The target is an S100/CaBP-9k-type calcium binding subdomain-containing protein from Salmoninae.

Target sequence: MNHSDLENAINTLVTEFHAAAANNGPTLQAQEFRGLLSSQLPNLVTTGASEQGLGEVMRQMGVMDGEGITFNHFWRLIQSLATTQHGLRCSEEVSKCSCVLL

Starting nanobody, numbered sequentially along the chain: QVQLVESGGGLVQPGGSLRLSCAASGFTVKDFFMTWVRQAPGKGPEWIADILLHFTFQRDDSTKGRFTISRDNAKNTLYLQMTSLKPEDTALYYCTADDLGPDTSHPLESYRGPGTQVTVSS

Predicted structure:
């Protein structure tokens, strides 16, 4: 039986998370995580060029200082993105919206 | 109280097979993101395989086709079936369990077991 589109989406989340780990580590380092965000979520997560933006995303995910990013941190980000309505819906205003994740 | 206990490791000759077990208590393995990880002396940890719901994931490298992750929900136990073992598979093998709940009223929970040693030598 074929997997549904939703089942395929779950598969993609796990496989892309692991693909970002250059040394096959079970967790991602900050720069590996930045690579994952910039390649796969460039329109939903904006960290800018500064490390301050990446640190803000990581803190919102619950990543502690010195901690590698686990799959459940990444999962939390995805759930947050799915439930937020701030970014693109705020485009109706003359100025840009004050949404953190976009 | 959460516990993960690995077993089934040991000394085996090249080409041999082993089945590792990770018995869990204090939570239900089917509800967690479960991973087998190995760590050889002097090397960093390496993920081997995961299971989430009915999906399994494996590294696309030298372990592909030789190692199979599975789960028995009735026994609340995770397995790693290893075949065609090589000396480079010598490592401490441990399981991890990641809670995927986004509930900010609970901390993110990750658990690991003490591991079971696999030694492949002639």
């Amino acid at each position: 039986m074929n997997h549904s589109d939703l089942e395929n989406a779950i598969n993609t989340l796990v496989t892309e998370f692991h693909a970002a780990a250059a040394n096959n580590g079970p967790t991602l380092q900050a720069q590996e995580f930045r690579g994952l965000l910039s390649s796969q979520l460039p329109n939903l997560v904006t960290t800018g060029a500064s490390e301050q933006g990446l640190g803000e995303v990581m803190r919102q995910m619950g990543v502690m200082d010195g901690e590698g990013i686990t799959f459940n941190h990444f999962w939390r980000l995805i759930q947050s993105l799915a439930t937020t309505q701030h970014g693109l819906r705020c485009s109706e205003e003359v100025s840009k919206c004050s949404c953190v994740l976009l | 109280q959460v516990q993960l206990v690995e077993s089934g490791g040991g000394l085996v000759q090249p080409g041999g097979s082993l089945r590792l077990s990770c018995a869990a208590s204090g939570f239900t393995v089917k509800d967690f993101f479960m991973t087998w990880v190995r760590q050889a002396p002097g090397k960093g940890p390496e993920w081997i395989a995961d299971i989430l719901l009915h999906f399994t994931f494996q590294r696309d490298d030298s372990t592909k086709g030789r190692f199979t992750i599975s789960r028995d929900n009735a026994k609340n136990t995770l397995y790693l079936q290893m075949t065609s073992l090589k000396p480079e598979d010598t490592a401490l093998y441990y399981c991890t369990a990641d809670d995927l709940g986004p509930d900010t009223s609970h901390p993110l929970e990750s658990y690991r077991g003490p591991g079971t040693q696999v030694t492949v030598s002639s």

All structures and binding outcomes described here are computed predictions, with no experimental measurement behind them.

Round 1 makes D99G in the binder's CDR3, which is computed to be strongly unfavorable. Asp99 forms a backbone hydrogen bond with target Asn72, and the glycine variant cannot be placed reliably. Glycine could make the same bond, so added loop flexibility is a plausible cause. The starting design remains the running best.

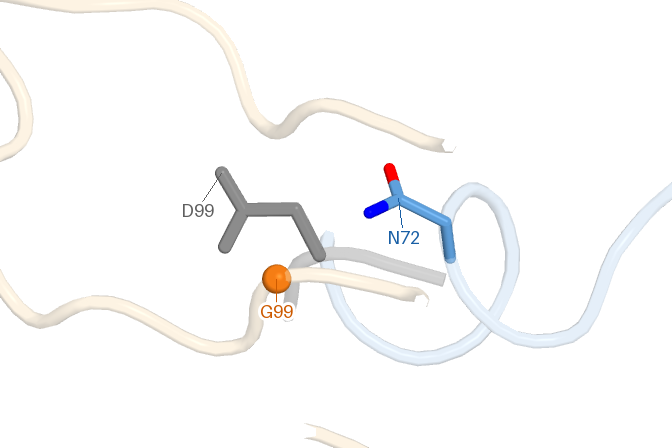
D99G beside target Asn72, with the old side chain in gray, the new residue in orange and the target in blue. The close-ups each come from a single predicted structure, whose polar contacts are dashed; the text goes by what most predictions agree on, which may be fewer bonds.

Round 2 pairs F55L in CDR2 with H106L in CDR3, and the calculation favors the pair. Leu55 keeps the phenylalanine's contacts with target His3 and Glu7 and trades Asn11 for the nonpolar Ile10. His106 only grazes target Arg76, whereas Leu106 makes a backbone hydrogen bond to it. Binder His54 gains packing and a hydrogen bond with target Glu7, while binder Phe57 loses target Thr15. The smaller residue at 55 may let CDR2 settle against the helix, though this round cannot apportion credit. Both mutations are carried forward.

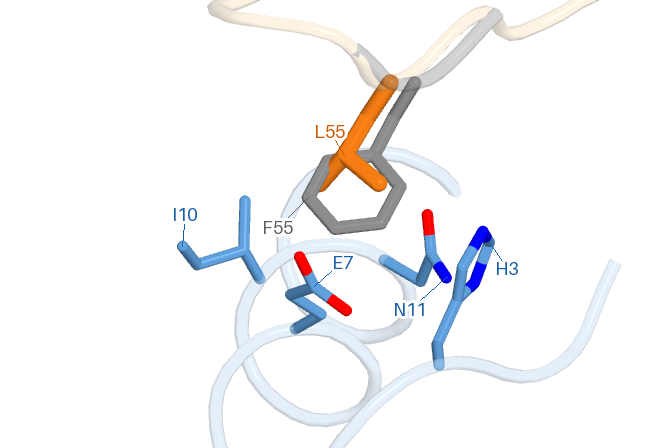
F55L among target His3, Glu7, Ile10 and Asn11.

In round 3, L108E in CDR3 is predicted to be severely damaging. Leu108 lies against target Asn72, His73 and Arg76, while glutamate finds no lasting partner. Hydrogen bonds from binder Leu106 to target Arg76 and from binder Glu109 and Ser110 to target Asn72 also disappear, and a new backbone bond between binder Leu100 and target Trp75 does not compensate. Although polar, this patch seems to prefer leucine's packing to a charge that might pair with Arg76.

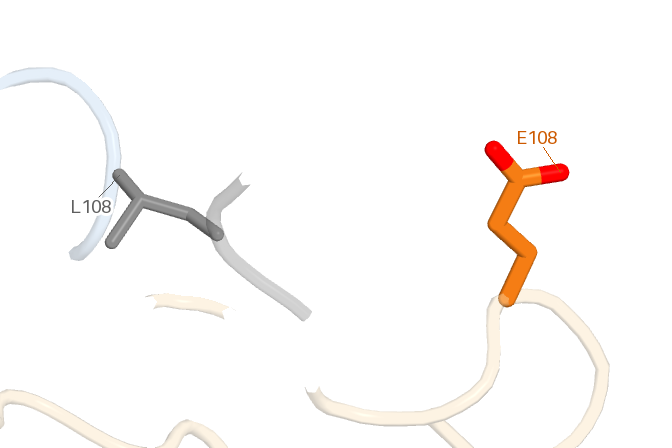
L108E, with the earlier binder laid onto the new pose.

Round 4 tries S110D, and the calculation heavily disfavors it. Ser110 in CDR3 hydrogen-bonds to target Asn72, but with aspartate no dependable binding mode emerges. A carboxylate is larger than a hydroxyl and cannot donate a hydrogen bond, either of which could matter here.

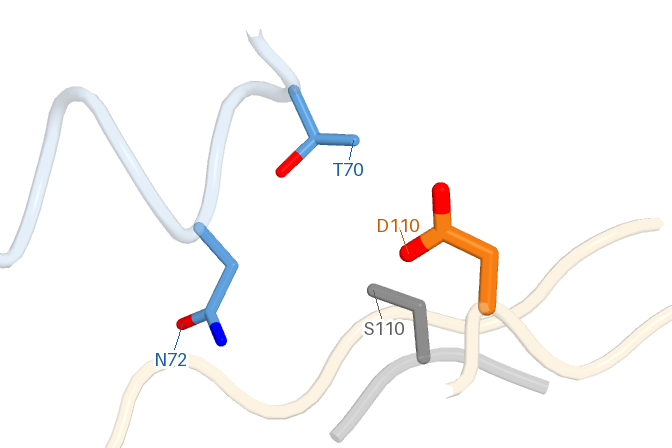
S110D near target Thr70 and Asn72.

T104S, in round 5, is predicted to be tolerated, with essentially no change. Thr104 in CDR3 rests on target Arg76 and Gln79, and serine makes a backbone hydrogen bond to Arg76 instead. The threonine methyl group appears dispensable, but the running best keeps Thr104.

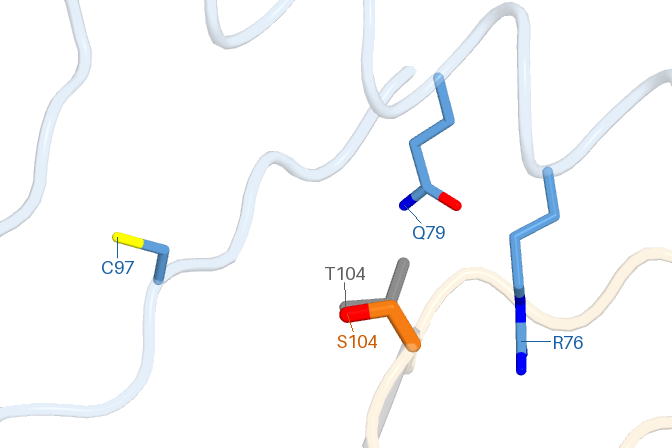
T104S with target Arg76, Gln79 and Cys97.

Round 6 combines T104L and L108Y and is computed to be highly unfavorable. The original residues together cover target Asn72, His73, Arg76 and Gln79, and the variant has no trustworthy placement. Both replacements add bulk and may crowd CDR3 against this helix, although their effects cannot be separated.

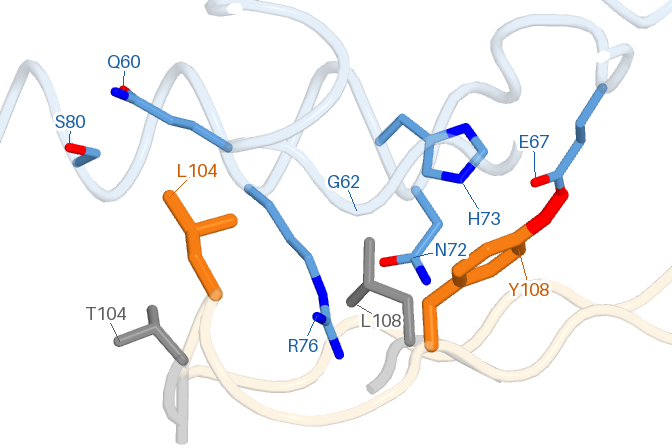
T104L and L108Y, with target residues including Asn72, His73, Arg76 and Ser80.

Round 7 introduces P107K, which the calculation strongly disfavors. Pro107 in CDR3 has no persistent contact with the target, so lost contacts do not explain why the modelled complex becomes uncertain. Proline may hold the loop in shape, or lysine may sit poorly near the positive charge of target Arg76.

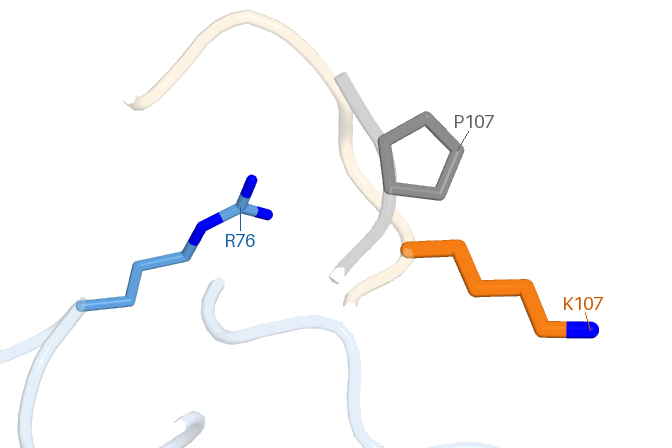
P107K near target Arg76.

In round 8, F33L in CDR1 and L100R in CDR3 are together predicted to be very damaging. Phe33 touches target Val14 and Phe71, and Leu100 touches target Phe71, Asn72 and Trp75. The variant yields no convincing complex. Removing a ring and adding a charge could each be costly on this largely hydrophobic surface.

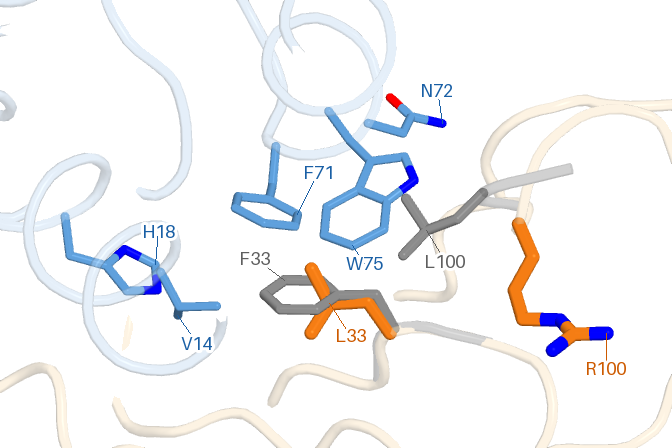
F33L and L100R laid onto the earlier pose, with target Val14, His18, Phe71, Asn72 and Trp75.

Round 9 joins L108E to E109H, a combination computed to be strongly unfavorable. In the running best, Leu108 covers target Asn72, His73 and Arg76, and Glu109 makes a backbone hydrogen bond to Asn72. The variant's position is too uncertain to assign contacts. Since L108E alone carries a large predicted penalty, little can be learned about His109.

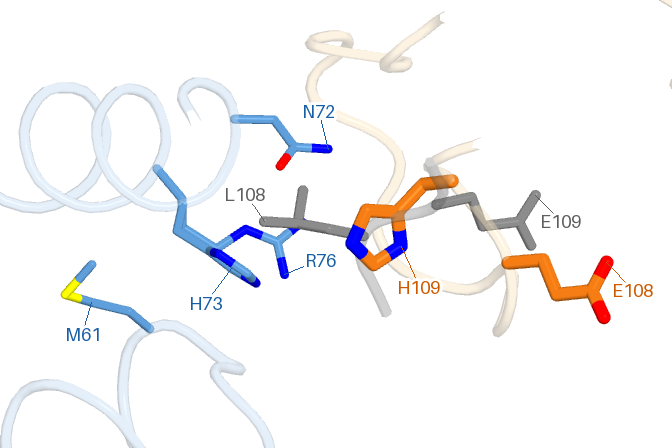
L108E and E109H laid onto the earlier pose, with target Met61, Asn72, His73 and Arg76.

Round 10 makes L55F and F57L in CDR2, and the calculation disfavors the swap by a wide margin. Phe55 meets the same target residues as leucine: His3, Glu7 and Ile10. Phe57 sits against target Asn11 and Val14, whereas Leu57 only brushes Val14, Thr15 and His18. Binder Asp50 also loses its packing against His18. Thinner coverage of the helix may contribute, but either mutation could carry the penalty.

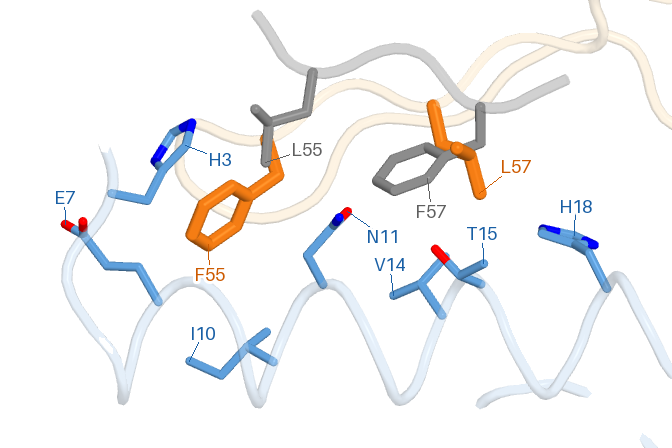
L55F and F57L along target His3, Glu7, Ile10, Asn11, Val14, Thr15 and His18.

In round 11, P102S is computed to be about neutral. Pro102 in CDR3 has a backbone hydrogen bond with target Gln79, and serine keeps no stable contact. That bond therefore seems to contribute little. Proline stays in the running best.

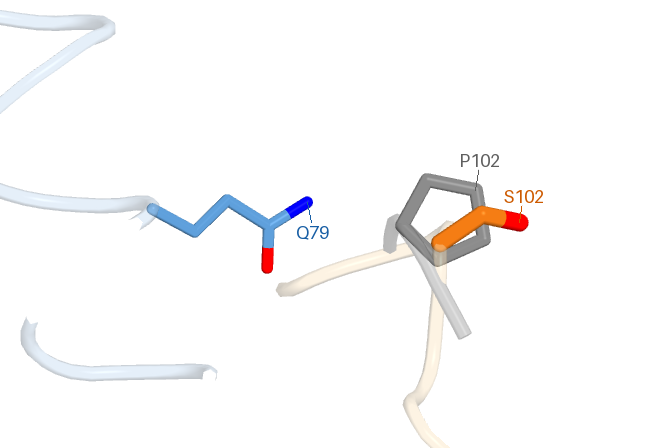
P102S beside target Gln79.

Round 12 brings L106H together with L108S and is predicted to be severely damaging. Leu106 supplies a backbone hydrogen bond to target Arg76, and Leu108 packs against target Asn72, His73 and Arg76. With both replaced, the binder finds no clear orientation. The starting design forms a modelled interface with His106, which casts suspicion on Ser108 without isolating it.

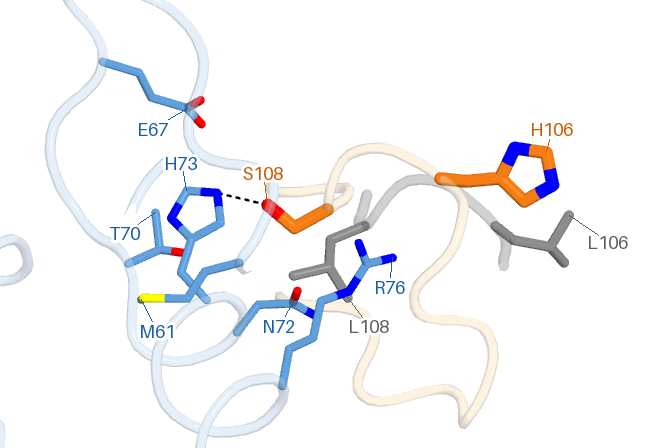
L106H and L108S, with target residues including Thr70, Asn72, His73 and Arg76.

Round 13 applies L108S alone, and it is heavily disfavored by the calculation. Without leucine against target Asn72, His73 and Arg76, the complex is again poorly defined, so this mutation could account for round 12. Serine, glutamate and, in a pair, tyrosine all fare badly, suggesting a need for a medium-sized nonpolar side chain.

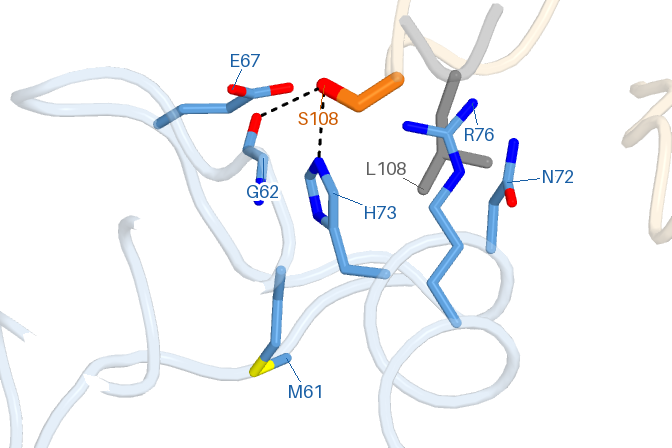
L108S, with target residues including Met61, Asn72, His73 and Arg76.

P102T, in round 14, is predicted to be tolerated, with no clear gain or loss. Threonine preserves proline's backbone hydrogen bond to target Gln79. Given the similar result with serine, the proline ring appears unnecessary at binder position 102. The running best is unchanged.

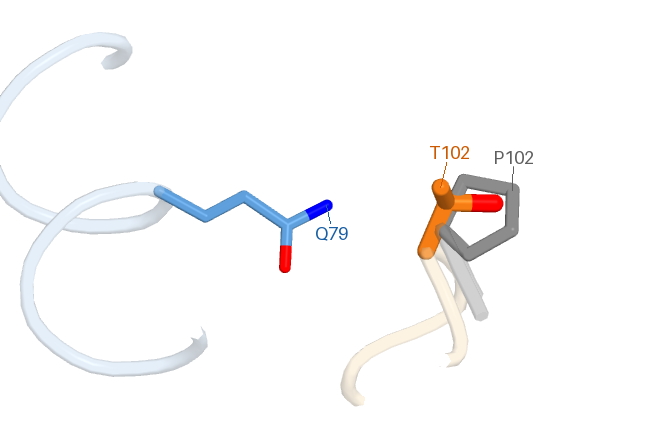
P102T beside target Gln79.

Round 15 combines D50I in CDR2 with L100I in CDR3 and is computed to be very unfavorable. Ile50 still touches target His18 but cannot make aspartate's hydrogen bond to it. Ile100 keeps target Asn72 and Trp75 and loses Phe71. Elsewhere, binder Phe33 and Phe57 pick up target His18 and Thr15 respectively, while binder His54 stops packing against target Glu7. The missing polar bond, the altered branching at 100, or both may be responsible.

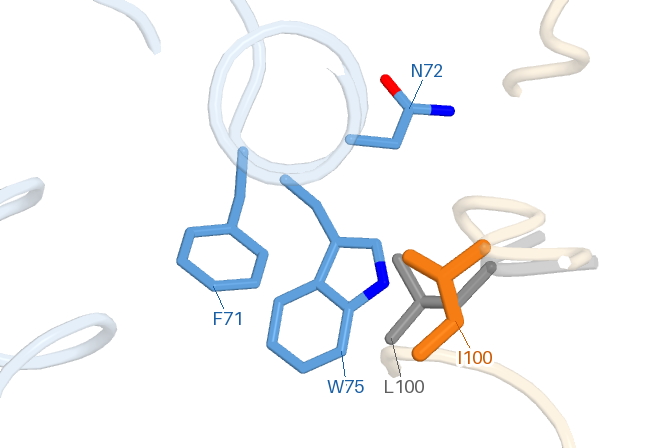
L100I with target Phe71, Asn72 and Trp75.

Round 16 makes D99N and S110N, which the calculation strongly disfavors. Both original residues hydrogen-bond to target Asn72, Asp99 through a backbone bond, and the variant cannot be positioned with confidence. Asparagine can also form hydrogen bonds, so the charge at 99 or the small size at 110 may be what counts.

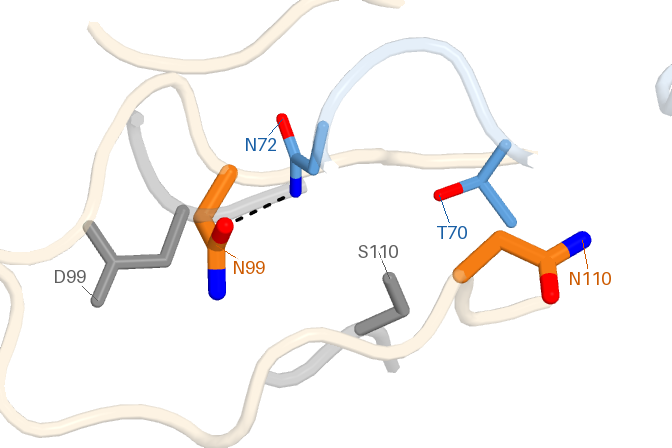
D99N and S110N near target Thr70 and Asn72.

In round 17, S110G is predicted to be highly damaging. Ser110 hydrogen-bonds to target Asn72, and removing its side chain leaves no reliable complex. Taken with S110D, this suggests that a small hydroxyl suits the site, whether for the bond itself or for the shape of CDR3.

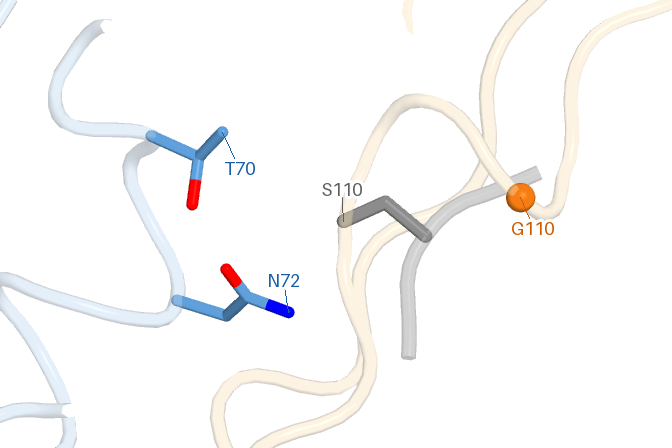
S110G laid onto the earlier pose, with target Thr70 and Asn72.

Round 18 introduces L53F in CDR2, which is predicted to be advantageous. Leu53 has no consistent partner, whereas phenylalanine reaches target Ile10 and Trp75. The larger ring probably helps by bridging hydrophobic side chains from two helices. Binder Leu52 gains target Phe71 and binder Phe57 regains target Thr15, while binder Leu100 gives up target Phe71 and Asn72. This variant becomes the running best.

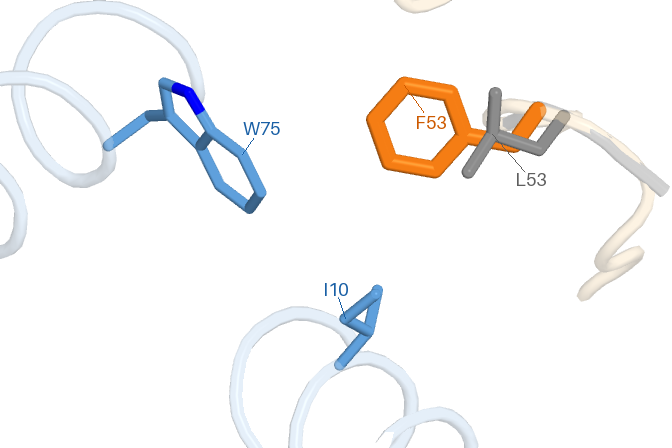
L53F with target Ile10 and Trp75.

Round 19 applies L55F alone, and it is computed to be strongly unfavorable. Both side chains touch target His3, Glu7 and Ile10, so the contacts do not explain the difference, though the ring may fit less comfortably. The result isolates a preference for Leu55 when Phe53 is present, and cautions against blaming round 10 on F57L alone.

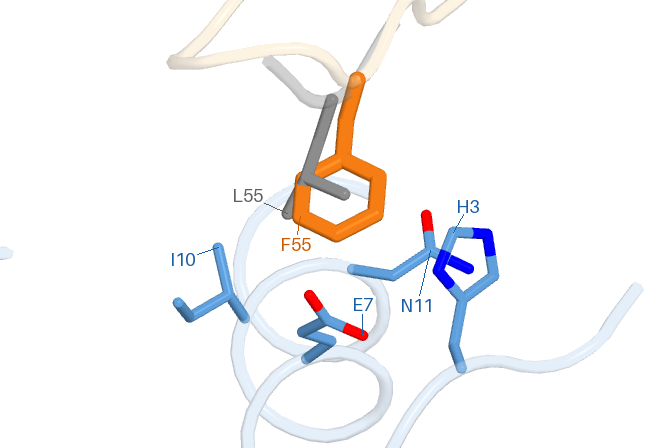
L55F among target His3, Glu7, Ile10 and Asn11.

The best design overall comes from round 18 and carries L53F, F55L and H106L. The calculation strongly favors it over the start, although confidence in its predicted interface is only moderate.

Final sequence: QVQLVESGGGLVQPGGSLRLSCAASGFTVKDFFMTWVRQAPGKGPEWIADILFHLTFQRDDSTKGRFTISRDNAKNTLYLQMTSLKPEDTALYYCTADDLGPDTSLPLESYRGPGTQVTVSS

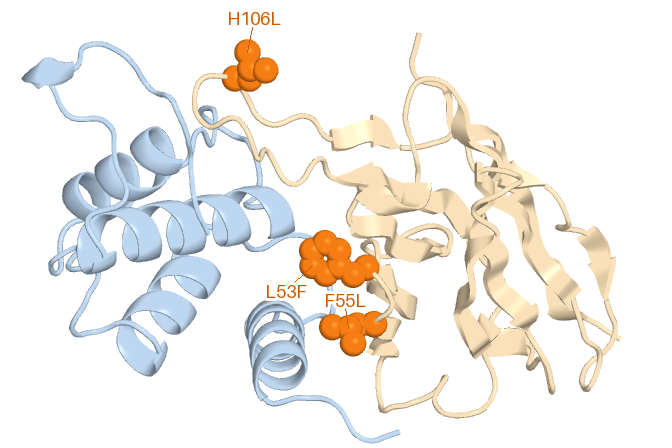
The final complex, with the target pale blue, the binder pale orange and side chains that differ from the start as orange spheres.

The predictions favor a binder that covers the target's hydrophobic Ile10, Val14, Phe71 and Trp75 with side chains of well-matched size. The clearest preferences there are an aromatic ring at binder position 53 and leucine over phenylalanine at 55. Binder Phe33, Phe57 and Leu100 also look worth keeping, as does Asp50 for its hydrogen bond to target His18, though that evidence comes from paired mutations. The binder's framework residues Val37, Pro45 and Trp47 meet the target loop around Pro26 and remain untested.

Around target Asn72, His73 and Arg76, the predictions favor leucine at binder position 108 and a CDR3 shaped to make backbone hydrogen bonds. Binder Asp99, Pro107 and Ser110 appear to support that arrangement, even though the Ser110 bond is not among the final design's contacts. Positions 102 and 104 accept small hydroxyl-bearing residues without predicted gain. The changes to avoid are glycine at 99 or 110, aspartate at 110, lysine at 107, and an acidic or small polar side chain at 108.